# Changing a minibinder against protein-L-isoaspartate O-methyltransferase

The target is protein-L-isoaspartate O-methyltransferase from Alphaproteobacteria.

Target sequence: MIQTFEQARENMVECQLRPNKVTDATLLDAVRKIPREQFVPRHLQSVAYVDEDVPLGNGRYLREPVIGARLIQEAGVLKDDIVLDIGCNTGYSTAVLGHLAGTVVALEAEDHFADEAEKLLHDLDICNVVVVRQKDLREGYAQQGPYDVIFINGSIPAVPARIKAQLADGGRLVTVISERGHMGTATLVTRNGDSFSSRALFDAATPTLKGFETAKTFVF

Starting binder sequence: MRDRRDLTKLERRVAILLDYLREHGIDLYFSPDRNGGYRLYGVDRYFRRIEDFLDYVIEIKRRRR

Co-folded model of the target and the binder:
Amino acid sequence: MIQTFEQARENMVECQLRPNKVTDATLLDAVRKIPREQFVPRHLQSVAYVDEDVPLGNGRYLREPVIGARLIQEAGVLKDDIVLDIGCNTGYSTAVLGHLAGTVVALEAEDHFADEAEKLLHDLDICNVVVVRQKDLREGYAQQGPYDVIFINGSIPAVPARIKAQLADGGRLVTVISERGHMGTATLVTRNGDSFSSRALFDAATPTLKGFETAKTFVF
Amino acid sequence: MRDRRDLTKLERRVAILLDYLREHGIDLYFSPDRNGGYRLYGVDRYFRRIEDFLDYVIEIKRRRR
């Protein structure tokens, strides 16, 4: 590749994000400041800025820039928000969210991803975030809830009730809802008191976040 | 009857960061002071403004290495 990463990052903003309805100035500023290439394997850094999912290993992906950014924009992240970032991988979404929000609680089930996320976030001086190790991502992290925003890094068949219960009043959750992990629907869930509403945002094809299979629920 | 639901959002952010620091070997705890402000136990510091307290806790986290 003959472009610098800084040139590729600016091209991603101007030629991919902005033309695809990512217009929030604060979000675009965050994206310009976060070195996305550092969050992918070294041998894949040359494609970090292509509008495709980047495999991170172990069935995990860094979601393509347009889908990731549109979801963050739809969440309407505010400066003082407390955010739960589920399945943070190496921490790219956490870094972007940390630039926008007050504090981010990043949840990761894989120790090597959690270790790498802690290192990268610290090395980048992103210190308003914490990485929490949680083997079952469907549990969320109620200990630090409720959350103003919940962000889920991949497509899932349905939002677990336990995760929805961790939304604050007026809280927003964004994810992609998909059967079998193919074309799905970017979805916004909003909490108002004890009620939840769900709104389809756009069609999205994004890799499945493993671990969200529907649990069997027998009461004996 | 001190409850996490009584905390402001800024106080919750401090608590989140302090819980993280405690899990990583830095035992710091806070409570609101009777005369206003916040007392941080472990280093015996007092902060009148929550914003100054938050900045201090972020700086401790930054310097962990």

None of these binders has been made or tested; all structures and binding effects are predictions.

## 1. K9T+R12P+Y20K

In the binder's first helix, K9 packs against target D80 and I82 and forms a salt bridge with D148. R12 contacts target I82 and P146 and hydrogen-bonds to the backbone of Q144, G145 and P146, while Y20 meets target E118 and V130.

Predicted affinity falls sharply from the starting design, which remains the incumbent. No reliable bound structure emerges. Proline may distort the helix, but the three effects cannot be separated.

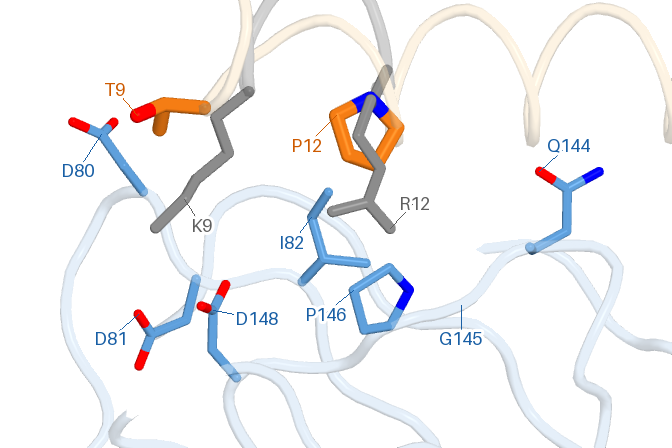
R12P and K9T overlaid on the incumbent's pose near target D80, P146 and D148, with old side chains gray, new ones orange and target residues blue. These views use one predicted model apiece and draw its polar contacts as dashes; a bond that most other predictions lack is treated as absent in the text.

## 2. I16V

Binder I16, in the first helix, rests on target I82, T103, V105, V130 and Q144.

The change brings a predicted loss and is dropped. Valine keeps every partner except I82, suggesting that isoleucine's extra carbon helps fill this largely hydrophobic patch.

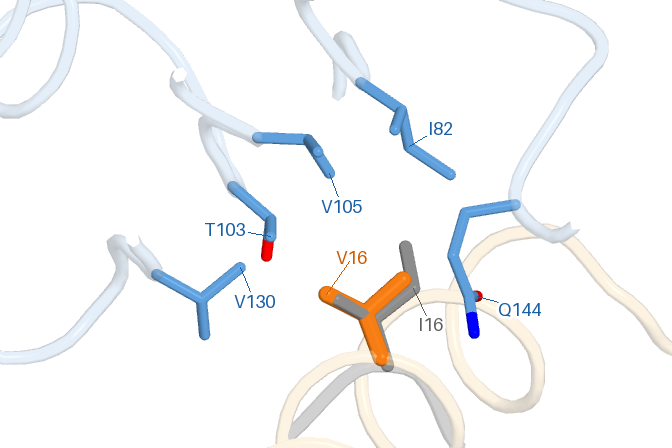
I16V among target I82, T103, V105, V130 and Q144.

## 3. K9E+R12V+K61H

Binder K9 pairs with target D148, and R12 binds the Q144–P146 backbone. K61, in the second helix, hydrogen-bonds to the backbone of target V129.

Predicted binding is greatly reduced, and the mutant is discarded. Its placement is uncertain, although glutamate plausibly repels the nearby aspartates and valine cannot supply arginine's hydrogen bonds.

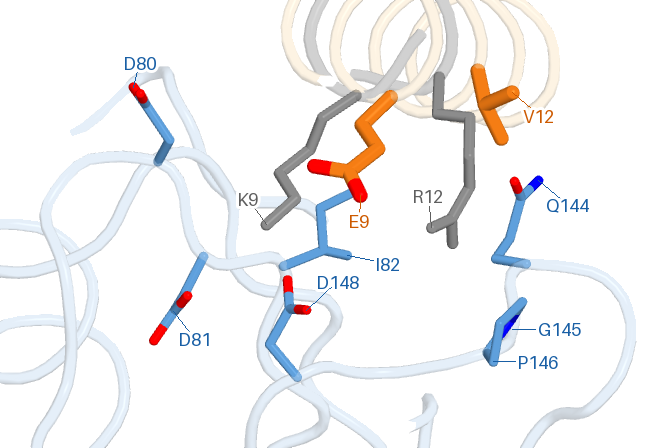
K9E and R12V overlaid on the incumbent's pose near target D80, Q144 and D148.

## 4. K61S

This mutant changes only the binder lysine that bonds to target V129.

Predicted binding is essentially unchanged, so the incumbent stays. Serine merely grazes target H122 and C127. Either the lost bond matters little or new contacts compensate: binder R4, R13 and L17 now reach target Q144, D80 and N128, respectively.

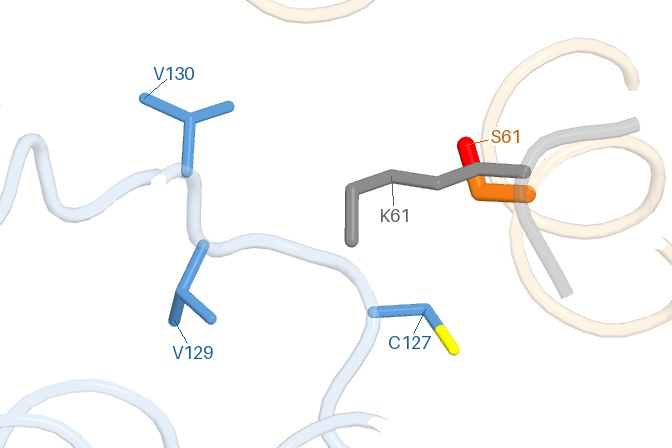
K61S beside target C127, V129 and V130.

## 5. R13H

Binder R13, in the first helix, lies against target I82, G102 and T103, hydrogen-bonding to T103 and the G102 backbone.

Predicted affinity holds about level, and R13 is retained. Histidine preserves the packing and the T103 bond, and swaps the G102 backbone bond for one to D80. A shorter polar side chain apparently serves just as well.

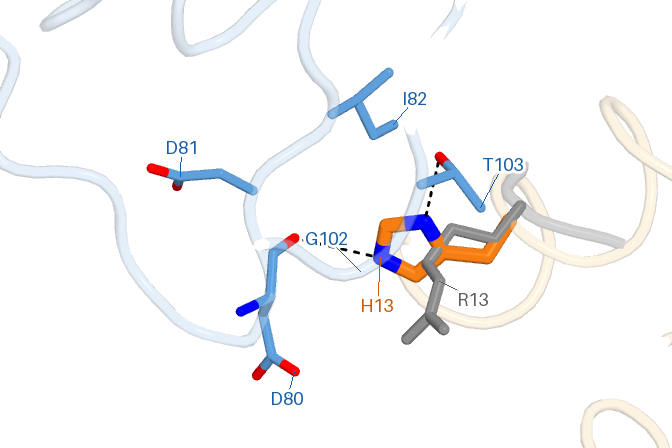
R13H beside target D80, I82, G102 and T103.

## 6. K9L+R12A+I16V

Binder K9, R12 and I16 all touch target I82, and the first two also anchor to D148 and the Q144–P146 backbone.

A large predicted loss rules this mutant out. The model finds no convincing pose. I16V is unfavorable alone, and removing two polar anchors probably adds to the cost.

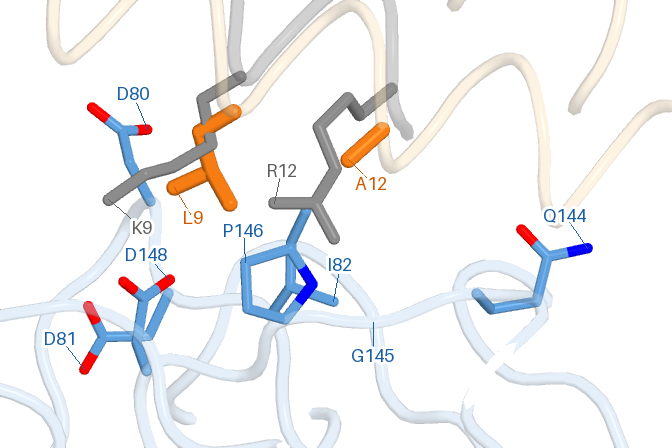
K9L and R12A overlaid on the incumbent's pose near target I82, P146 and D148.

## 7. K9N+R13Y+K61I

The original binder residues make polar links to target D148, T103 and V129, respectively.

The predicted effect is strongly negative, and the incumbent stands. With no dependable pose, the cause is unclear. Positions 13 and 61 each tolerate another substitution, which casts suspicion on K9N, though tyrosine or isoleucine could also fit poorly.

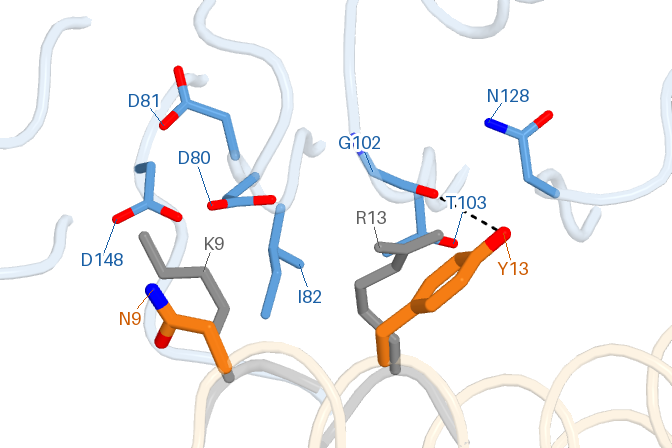
R13Y and K9N near target D80, T103 and D148.

## 8. P32V

Binder P32 sits in the first strand and has no consistent contact with the target.

Predicted affinity rises, making this mutant the incumbent. Valine also stays clear of the target, and binder R62 gains packing against target D125, but that contact appears with I16V too and does not explain the result. Valine suits strands better than proline, so it may support the binder's fold.

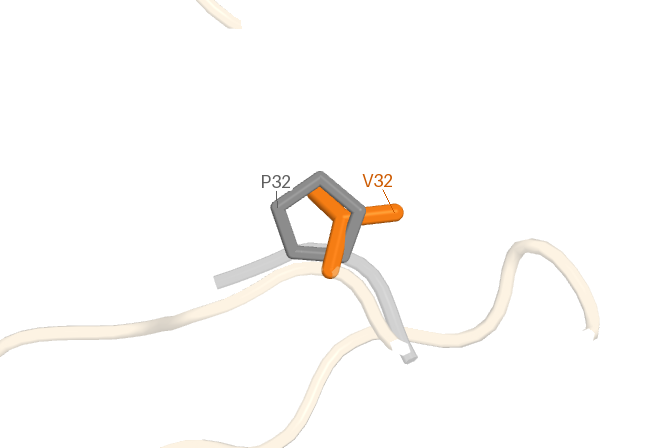
P32V, with no target residue close enough to be drawn.

## 9. K9L+I58L+R62A

Binder K9 pairs with target D148. In the second helix, I58 and R62 both contact target C127, and R62 also forms a salt bridge with D125 and a backbone hydrogen bond with H122.

Predicted binding is much reduced, so P32V remains the incumbent. L9 still packs on target D80 and I82, L58 touches C127 and N128, and A62 hardly reaches the target. Losing both salt bridges is the likely cost.

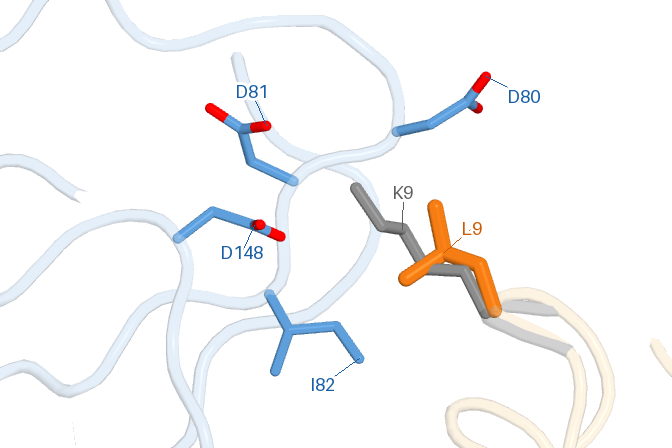
K9L beside target D80, D81, I82 and D148.

## 10. R12S+R13K+I58L

Binder R12 bonds to the target's Q144–P146 backbone, R13 bonds to G102 and T103, and I58 rests on C127.

Predicted affinity drops steeply, and none of the changes is kept. The bound arrangement is unresolved. R13K and I58L are chemically conservative, leaving the much shorter serine at 12 as the main suspect.

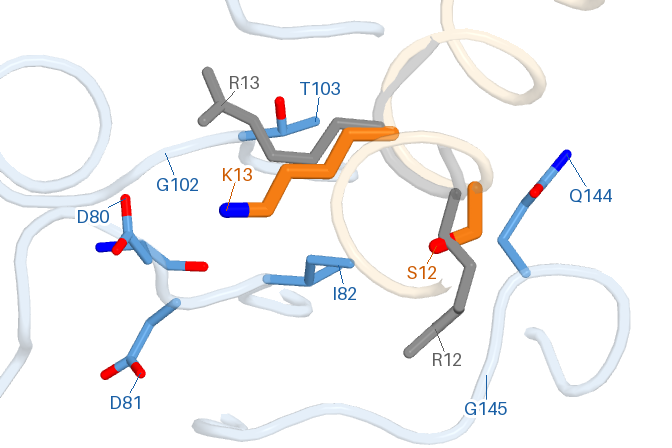
R13K and R12S overlaid on the incumbent's pose near target G102, T103 and Q144.

## 11. I16K+Y20H+R62N

Binder I16 covers the target's hydrophobic patch, Y20 contacts V130 and E118, and R62 pairs with D125.

This mutant is rejected with a large predicted loss. No trustworthy pose is available, but placing a charge on a hydrophobic surface while removing a salt bridge would plausibly be costly.

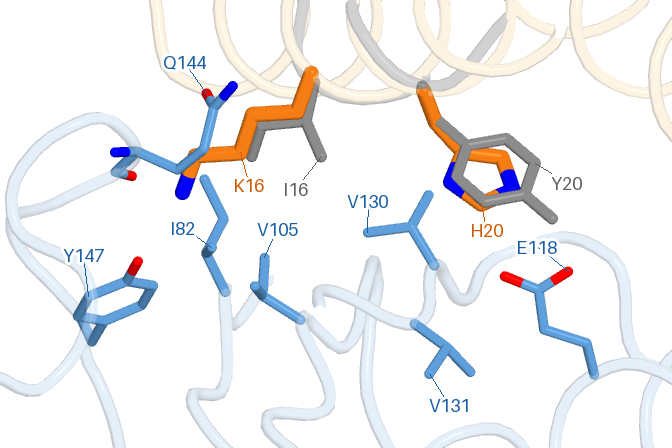
I16K and Y20H overlaid on the incumbent's pose near target V105, E118 and V130.

## 12. I16M

The binder's branched I16 spans target I82, T103, V105, V130 and Q144.

The predicted effect is heavily negative, so isoleucine stays. Methionine contacts only I82 and Q144, and binder Y20 loses its bond to target E118. Together with I16V, this suggests that the patch needs a particular shape as well as hydrophobicity.

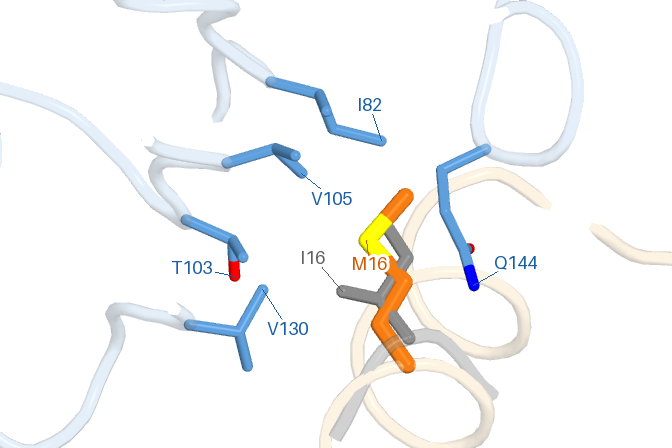
I16M among target I82, T103, V105, V130 and Q144.

## 13. L10K+R13N+Y20W

Along the binder's first helix, L10 has no lasting target contact, R13 bonds to target G102 and T103, and Y20 meets E118 and V130.

Predicted binding is improved, and this mutant, still carrying P32V, becomes the incumbent. K10 packs against target D80. N13 hydrogen-bonds to T103 and to the backbones of D80 and T103, while W20 keeps V130 but gives up E118. Binder K9 adds a salt bridge to target D81. A better match to the acidic loop may contribute, but no single change can be credited.

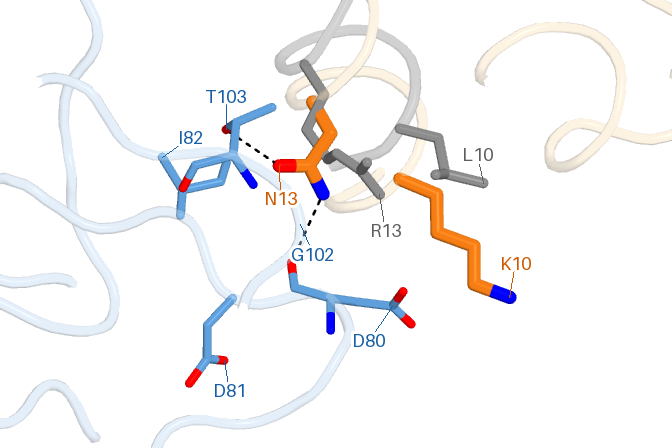
R13N and L10K beside target D80, D81, G102 and T103.

## 14. R4M+R12L+N13G

In the incumbent, loop residue R4 hydrogen-bonds to target Q144, R12 to the Q144–P146 backbone, and N13 to D80 and T103.

Predicted affinity falls a long way, and the changes are discarded. M4 has no regular contact, while L12 and G13 only brush the target. The loss of hydrogen bonds at all three positions probably accounts for this, and glycine may also loosen the helix.

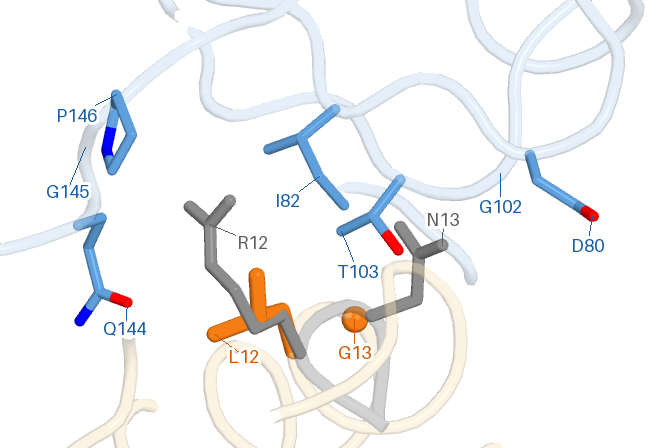
N13G and R12L near target D80, T103, Q144 and P146.

## 15. K9E+D19G+R65S

Binder K9 now pairs with target D81 and D148. D19, in the same helix, hydrogen-bonds to target Q144, and the terminal R65 skims H122.

The result is a large predicted loss, leaving the incumbent in place. E9 sits close to the like charges of target D80, D81 and D148, and G19 loses Q144. S65 packs on H122 and makes a backbone bond to it, apparently too little to offset the likely repulsion.

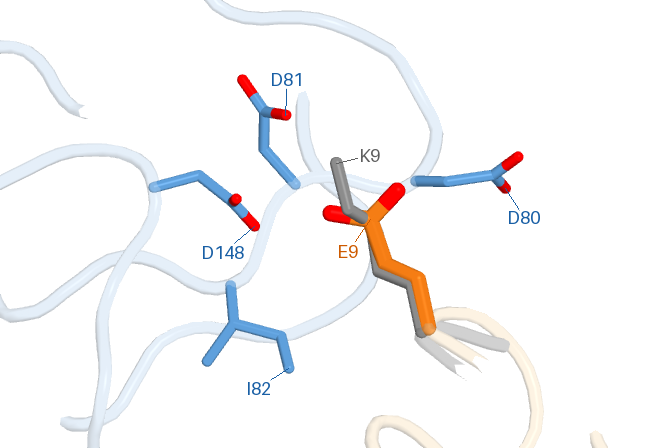
K9E beside target D80, D81 and D148.

## What the predictions favor

The best design is mutant 13, which differs from the start by L10K+R13N+Y20W+P32V and has a confidently predicted interface.

Final sequence: MRDRRDLTKKERNVAILLDWLREHGIDLYFSVDRNGGYRLYGVDRYFRRIEDFLDYVIEIKRRRR

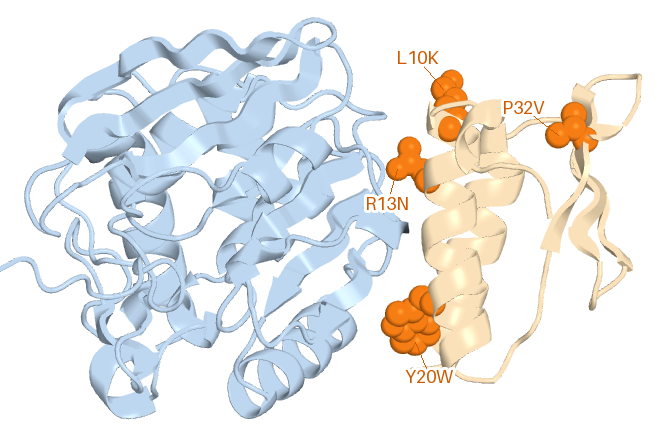
The final complex, with the target pale blue, the binder pale orange and side chains that differ from the start as orange spheres.

The predictions favor isoleucine at binder position 16, against target I82 and V105; both valine and methionine lower predicted affinity. They also favor lysine at 9 for target D81 and D148, arginine at 12 for the Q144–P146 backbone, and arginine at 62 for D125. Every mutant replacing one of these three shows a large predicted loss, although each carries other changes too.

Binder position 13 accepts arginine, histidine or asparagine, all able to hydrogen-bond to target T103. Position 20 accommodates tyrosine or tryptophan over target V130, and the lysine at 61 appears dispensable. Away from the interface, valine is preferred to proline at 32.

The predictions argue against negative charge facing the target's aspartates, charge on its hydrophobic patch, and proline or glycine in the binder's first helix.